Engineer: A loop leucine offers a binder both its backbone and its side chain, next to a helix rich in acidic residues. This site belongs to YhbY, a ribosome assembly RNA-binding protein from Gammaproteobacteria.

Target: MSKYTNKQIRHLRSLAHERKPVVIIGDKGLTQGVVDEIKNALEIHELIKVKIRTEEREDRNEMINLITQRTGSTQVQLVGHIVTLFKRSKEAKIPLPKS

Starting nanobody: QVQLVESGGGLVQAGGSLRLSCAASGLTFRRVAMAWFRRAPGKEREFVAAIRWRIGFAYYADSVKGRFTISRDHAKNTVSLQMNSLRPEDTAVYYCAAGRPDRYSNVRSGSTYNYWGQGTRVTVSA

This is the structural model for those sequences.
């Protein structure tokens, strides 16, 4: 069961539409440095895009699963090689619509 | 037909560094993990580090975190273990291993790995 309602996810997708990726995962892959970079970006922005430079969809999906697990974030969207991640802070900087 | 050949072992003083290398040949596997295990005299083989070959995600034993770094080079089909701040208790034969973990597999367990190198000896003197 999703942590967020469909309405909340649609809202997050709308907010993400014009955002640019803030983290790029390149040839070195999902290193600890990349994980730490994503954690920091989520702490600052709550809603981010990450570009994943992999050739295979299976590798991309495996990376996203590990990223969400290790960062405590939620996958909001995946379009091509760009995943949108969300992690709510105590301050709830991005307001979410009610169910 | 996967063949694993370790190199880079030797004698080093405590506090020193050593880089192990493992050359892999044979077929490329989807969802391949490569790992280093070690066996000290009179002890059972223990997990050191592993890396998911294609995505680069790494795992470490608590005893080596912050001191050892596993990496891989797709172009050379090698996995490496950079060992810094070595201690006498790091003395062991180090084995390169390869396997195909699924989502239920424990990358820290030797049973996950189907292919093993012959090992390279590392001795850390006081």
């Amino acid at each position: 069961m999703s942590k967020y309602t469909n309405k909340q996810i649609r809202h997050l997708r709308s907010l993400a539409h014009e955002r640019k990726p803030v983290v790029i995962i390149g040839d070195k892959g999902l290193t600890q440095g990349v994980v730490d970079e994503i954690k920091n970006a989520l702490e600052i922005h709550e809603l981010i895009k990450v570009k994943i430079r992999t050739e295979e969809r299976e590798d991309r999906n495996e990376m996203i699963n590990l990223i969400t697990q290790r960062t405590g974030s939620t996958q909001v969207q995946l379009v091509g090689h760009i995943v949108t991640l969300f992690k709510r802070s105590k301050e709830a900087k991005i307001p979410l619509p009610k169910s | 037909q996967v063949q694993l050949v370790e190199s880079g072992g030797g004698l080093v003083q405590a506090g020193g560094s050593l880089r192990l290398s493992c050359a892999a040949s044979g077929l490329t596997f989807r969802r391949v993990a490569m790992a280093w295990f070690r066996r000290a005299p009179g002890k059972e083989r223990e997990f050191v580090a592993a890396i998911r070959w294609r995505i680069g995600f790494a795992y470490y034993a608590d005893s080596v975190k912050g001191r050892f770094t596993i990496s891989r080079d797709h172009a050379k089909n090698t996995v490496s273990l950079q060992m810094n701040s070595l201690r006498p208790e790091d003395t062991a034969v180090y084995y390169c291993a390869a396997g195909r973990p699924d989502r239920y597999s424990n990358v820290r367990s030797g049973s996950t790995y189907n292919y093993w190198g012959q090992g390279t000896r590392v001795t850390v003197s006081a």

How do they meet?

Analyst: The structures and binding outcomes are all computational estimates, with nothing measured. Numbering runs sequentially along each chain, without an antibody scheme.

In CDR1, binder Arg30 forms salt bridges with target Glu56 and Glu58, and Arg31 with Glu58. In CDR2, Arg52 pairs with target Glu62, and Arg54 with target Asp59. Binder Ile55 hydrogen-bonds backbone to backbone with that leucine, Leu30, and rests against target Asp59, Glu62 and Met63. Binder Phe57 covers target Leu30, Leu66 and Arg70. Each round starts from the working design, the best so far.

Engineer: What does serine in place of Gly56 do?

Analyst: It ranks lower and is dropped. This CDR2 glycine only grazes target Lys28, Leu30 and Thr31. The loop may need glycine's flexibility, or lack room for a side chain.

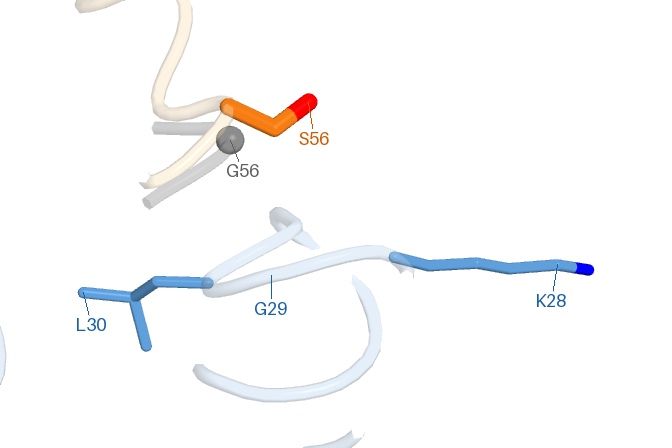
Serine (orange) in place of Gly56 (gray), with target Lys28, Gly29 and Leu30 in blue. Throughout, dashed lines are the polar contacts of just the one model drawn; only those that persist from model to model count as bonds in the text.

Engineer: And alanine in place of Arg30, with aspartate in place of Phe57?

Analyst: That is a far poorer predicted binder, with no reliable pose, so the starting design stays. The pair removes salt bridges and puts a carboxylate where a ring covers two target leucines, probably a poor home for charge.

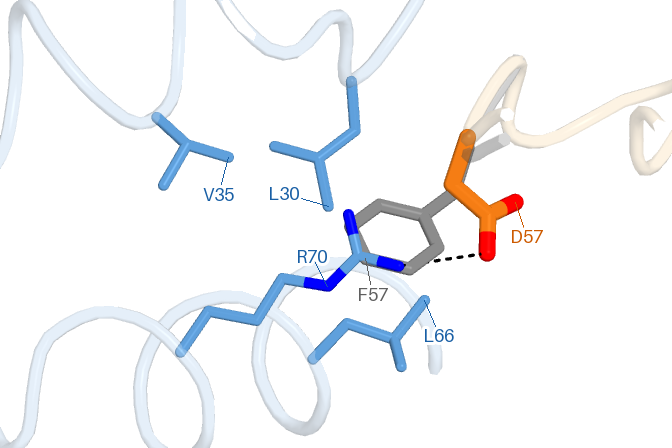
Aspartate in place of Phe57, near target Leu30, Leu66 and Arg70.

Engineer: How about serine in place of Arg30, valine in place of Ala33 and tyrosine in place of Phe57?

Analyst: This ranks higher and becomes the working design. Tyr57 keeps the ring's packing and adds a hydrogen bond to target Arg70. Ser30 gives up both salt bridges, and position 33 makes no lasting contact either way. The new bond may help, but the substitutions share the credit.

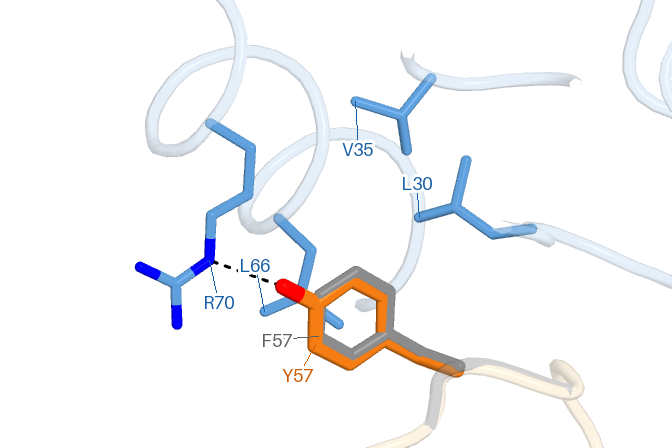
Tyrosine in place of Phe57, near target Leu30, Leu66 and Arg70.

Engineer: Asparagine in place of Ser30, and methionine in place of both Gly56 and Tyr59?

Analyst: The variant ranks far lower and cannot be placed confidently. All three original residues touch the target only lightly, so crowding at position 56 seems likelier than lost contacts.

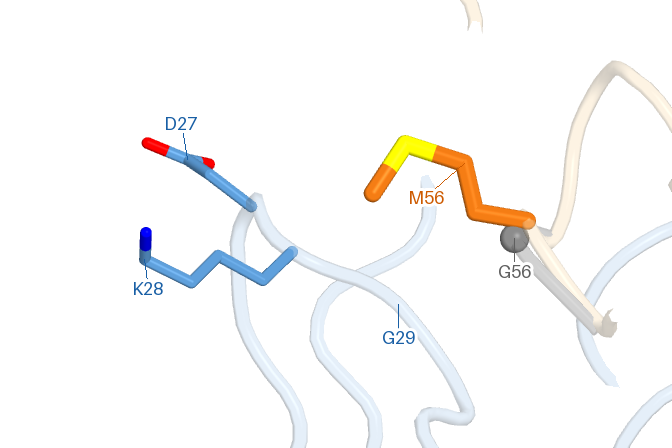
Methionine in place of Gly56, beside target Asp27, Lys28 and Gly29.

Engineer: In CDR3, what about valine in place of Arg103?

Analyst: It makes a better predicted binder and is kept. The arginine has no steady contact, whereas Val103 sits against target Leu66 and its backbone hydrogen-bonds to target Gln69. A compact nonpolar side chain appears to suit that leucine. Elsewhere, binder Ser30 gains a hydrogen bond to target Glu58, and framework Arg72 loses one to target Asp27.

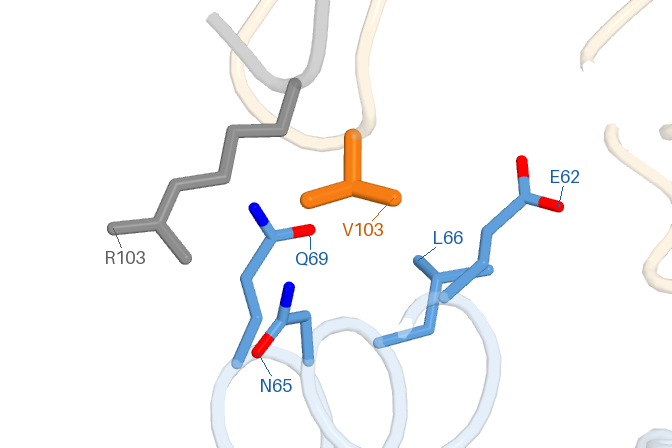
Valine in place of Arg103, with the old binder overlaid on the new pose, near target Leu66 and Gln69.

Engineer: Glycine in place of Arg31, histidine in place of Tyr104 and serine in place of Thr112?

Analyst: The rank is about level, so the working design stands. Gly31 forfeits the salt bridge to target Glu58, suggesting it is dispensable. Position 104 still brushes target Gln69, and 112 stays out of contact.

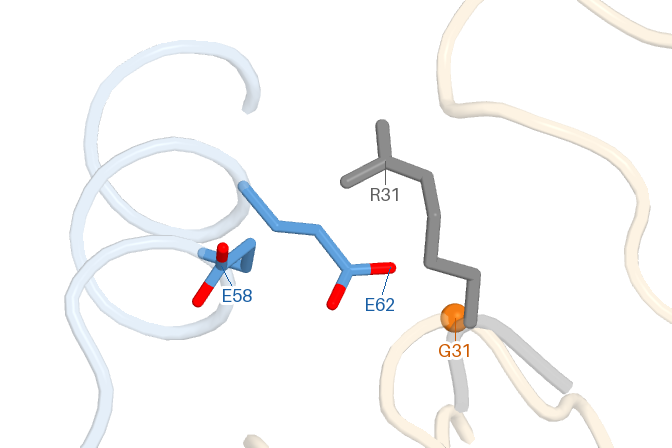
Glycine in place of Arg31, near target Glu58 and Glu62.

Engineer: What of threonine in place of Tyr57, asparagine in place of Tyr59 and tryptophan in place of Tyr104?

Analyst: They rank far lower, with no dependable pose. Of these tyrosines, only Tyr57 makes substantial contacts, and threonine is probably too short to cover the same leucines.

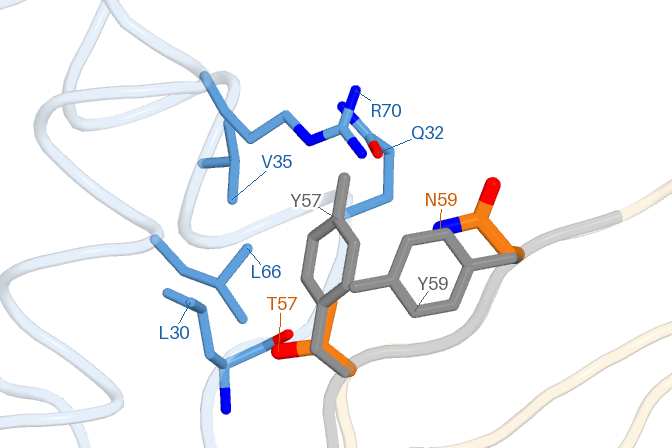
Threonine in place of Tyr57 and asparagine in place of Tyr59, overlaid on the earlier pose near target Leu30, Leu66 and Arg70.

Engineer: And leucine in place of both Gly56 and Tyr57, with tryptophan in place of Tyr104?

Analyst: This is a much poorer predicted binder, its placement uncertain. Leu57 is nonpolar but lacks the ring and hydroxyl. Added bulk at 56 or 104 could also be responsible.

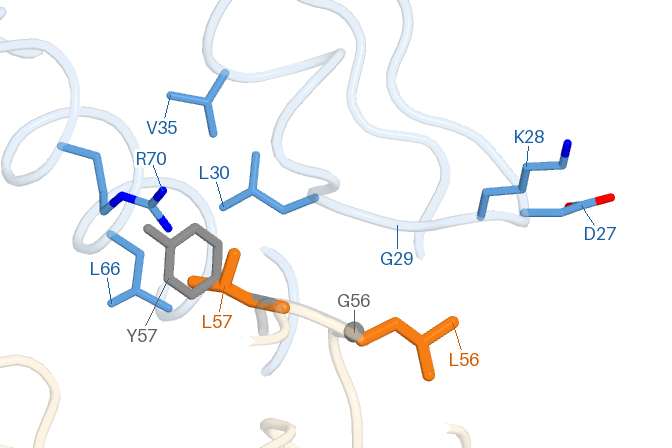
Leucine in place of Gly56 and Tyr57, near target Lys28, Leu30 and Arg70.

Engineer: Tyrosine in place of Arg52, glycine in place of Arg54 and arginine in place of Gly56?

Analyst: The design ranks far lower and finds no convincing pose. The charged partners of target Glu62 and Asp59 are gone, and an arginine at 56 apparently cannot compensate.

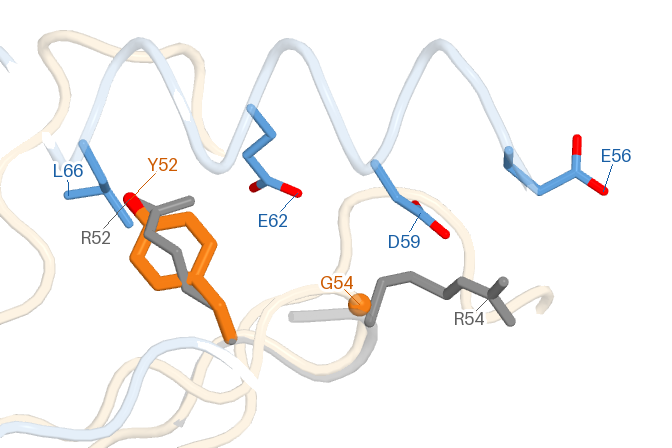
Tyrosine in place of Arg52 and glycine in place of Arg54, overlaid on the earlier pose near target Asp59 and Glu62.

Engineer: How does asparagine in place of both Arg54 and Val103 fare?

Analyst: It ranks lower. Asn54 still meets target Asp59, but through a hydrogen bond instead of a salt bridge, and Asn103 loses valine's contacts. Those losses seem to outweigh gains such as binder Tyr104 settling against target Glu62.

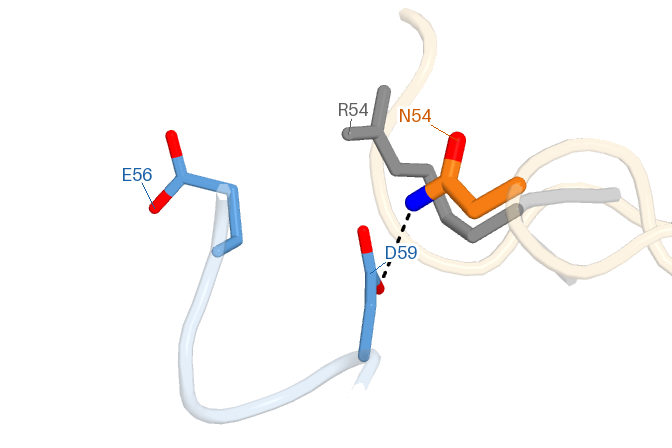
Asparagine in place of Arg54, near target Glu56 and Asp59.

Engineer: Glycine in place of Arg31, with tyrosine in place of both Trp53 and Arg100?

Analyst: That gives a better predicted binder, and all three carry forward. The contacts do not explain why: the bridge to target Glu58 goes, and positions 53 and 100 have no steady contact before or after.

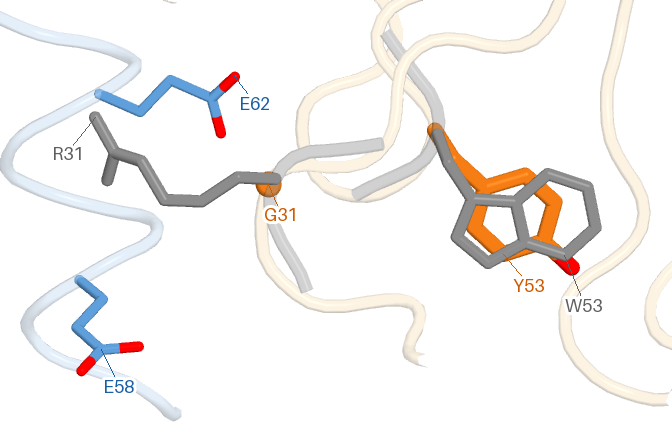
Glycine in place of Arg31 and tyrosine in place of Trp53, with target Glu58 and Glu62.

Engineer: Tyrosine in place of Arg54, glutamate in place of Ile55 and aspartate in place of Tyr104?

Analyst: These rank far lower, leaving no reliable pose. A salt bridge disappears, and Glu55 brings negative charge to where isoleucine lies against target Asp59 and Glu62, so repulsion is plausible.

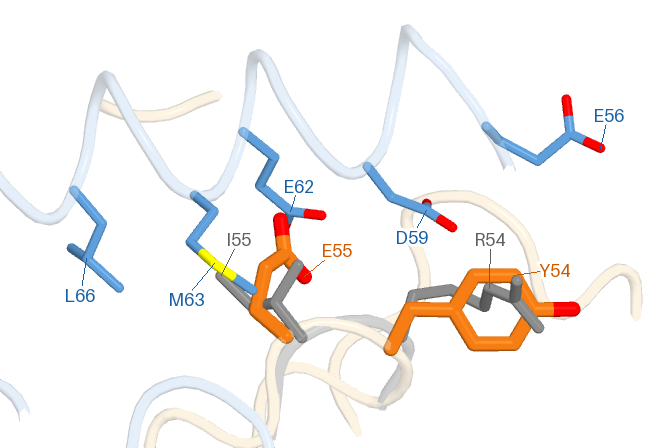
Glutamate in place of Ile55 and tyrosine in place of Arg54, overlaid on the earlier pose near target Asp59, Glu62 and Met63.

Engineer: What comes of isoleucine in place of Ala58 and proline in place of Arg108?

Analyst: The pair ranks higher and joins the working design. Neither position holds a target contact before or after, so any benefit is presumably indirect, perhaps through the shape of CDR2 or CDR3.

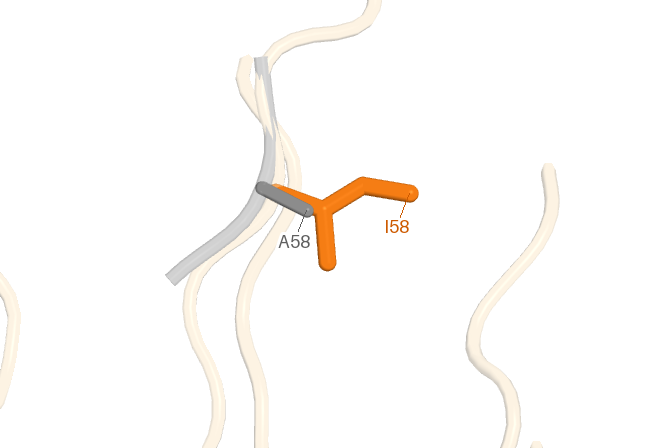
Isoleucine in place of Ala58, with no target residue close enough to draw.

Engineer: And lysine in place of Arg52?

Analyst: It is a far poorer predicted binder. Lys52 keeps the salt bridge to target Glu62, yet binder Val103 and Tyr104 lose their packing against target Leu66 and Gln69. Charge alone seems insufficient, and arginine's longer reach and flat guanidinium group may help seat the interface.

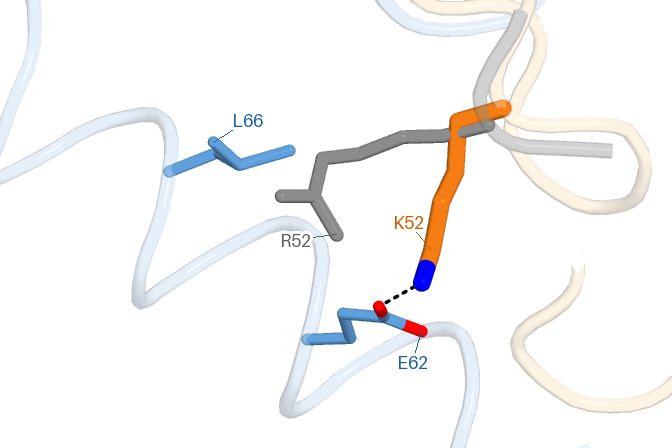
Lysine in place of Arg52, near target Glu62 and Leu66.

Engineer: Tyrosine in place of Gly31 and phenylalanine in place of Tyr59?

Analyst: Together they rank lower. Tyr31 adds packing against target Glu58 and Glu62, while Phe59 loses faint contacts with target Leu66 and Arg70. The contacts offer no clear explanation.

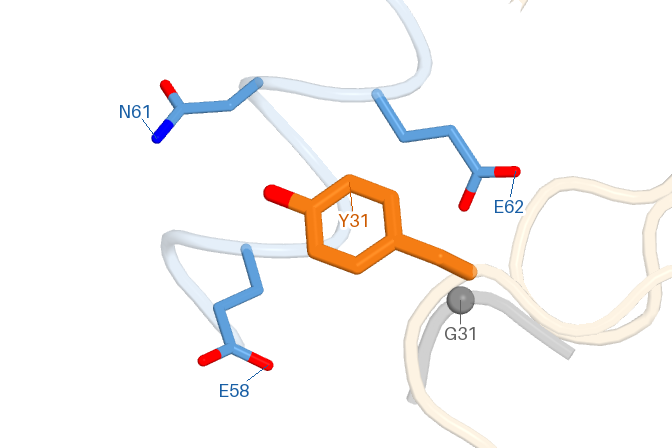
Tyrosine in place of Gly31, near target Glu58, Asn61 and Glu62.

Engineer: What about aspartate in place of Ser30, lysine in place of Arg54 and threonine in place of Tyr57?

Analyst: This round ranks far lower, without a trustworthy pose. Losing the ring, changing target Asp59's partner and adding an acid near target Glu58 could each contribute.

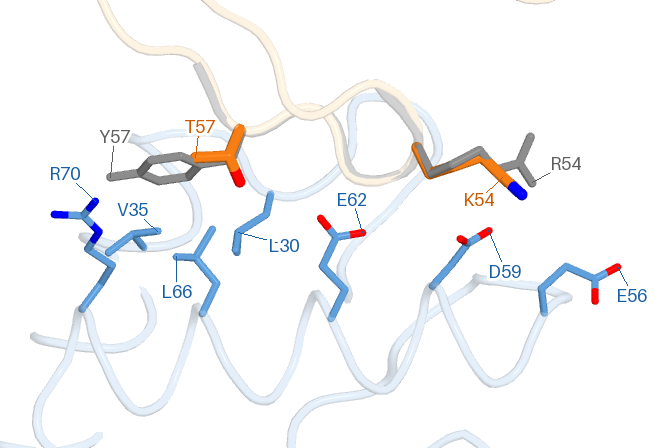
Threonine in place of Tyr57 and lysine in place of Arg54, overlaid on the earlier pose near target Leu30, Asp59 and Arg70.

Engineer: Proline in place of Ser30, leucine in place of Arg54 and lysine in place of Tyr104?

Analyst: The result is a much poorer predicted binder. Leu54 touches target Asp59 but cannot pair with its charge, a likely cost. Lys104 only grazes target Gln69, where tyrosine packs, and Pro30 loses serine's light contacts.

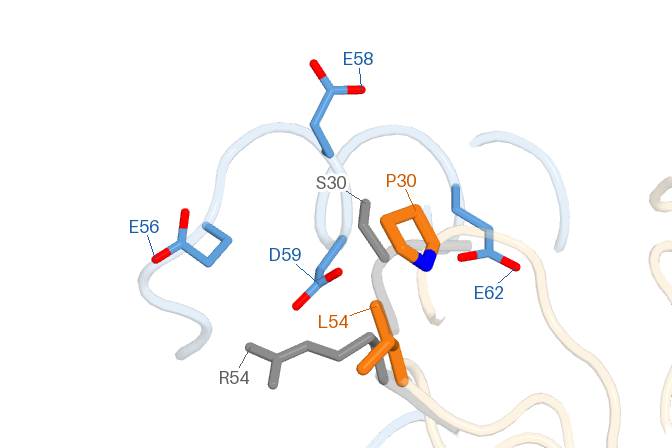
Leucine in place of Arg54 and proline in place of Ser30, with target Glu58 and Asp59.

Engineer: Threonine in place of Ser30 and lysine in place of Gly31?

Analyst: The rank is essentially unchanged, and neither is kept. Thr30 lies against target Glu58 and Lys31 against target Glu62, firmer contacts that bring no evident gain.

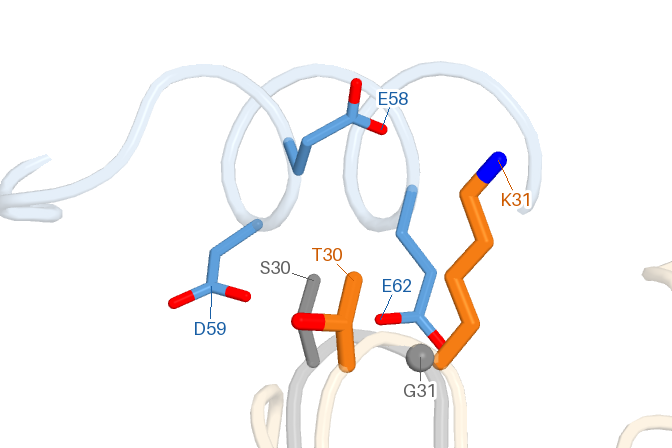
Threonine in place of Ser30 and lysine in place of Gly31, near target Glu58, Asp59 and Glu62.

Engineer: Which design is best overall?

Analyst: The one carrying Ser30, Gly31, Val33, Tyr53, Tyr57, Ile58, Tyr100, Val103 and Pro108. It ranks far higher than the start, with a confidently predicted interface.

Its sequence: QVQLVESGGGLVQAGGSLRLSCAASGLTFSGVVMAWFRRAPGKEREFVAAIRYRIGYIYYADSVKGRFTISRDHAKNTVSLQMNSLRPEDTAVYYCAAGYPDVYSNVPSGSTYNYWGQGTRVTVSA

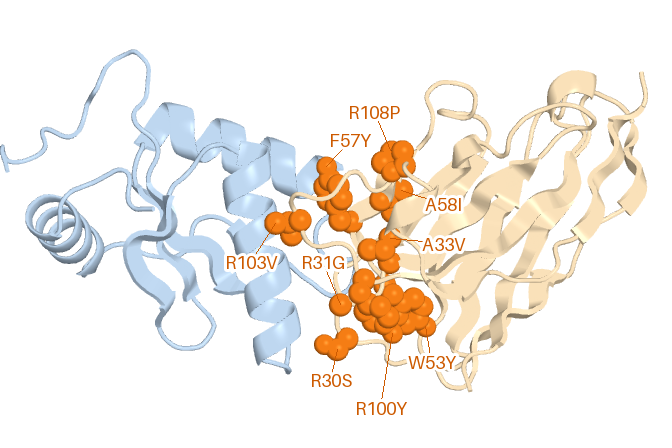
The final complex, with the target pale blue, the binder pale orange and side chains that differ from the start as orange spheres.

Engineer: So what does this target want?

Analyst: The predictions favor a CDR2 with Arg52 facing target Glu62, Arg54 facing target Asp59, nonpolar Ile55 backbone-paired with target Leu30, and an aromatic ring at 57 over target Leu30, Val35, Leu66 and Arg70. In CDR3, they favor compact Val103 against target Asn65 and Leu66, with Tyr104 on target Gln69. Single substitutions support Arg52, Gly56 and Val103; the other preferences are inferred from combinations.

The CDR1 salt bridges appear expendable. The predictions disfavor a side chain at 56, lysine at 52, losing the arginine at 54 or the ring at 57, and bringing acids toward the target's acidic helix.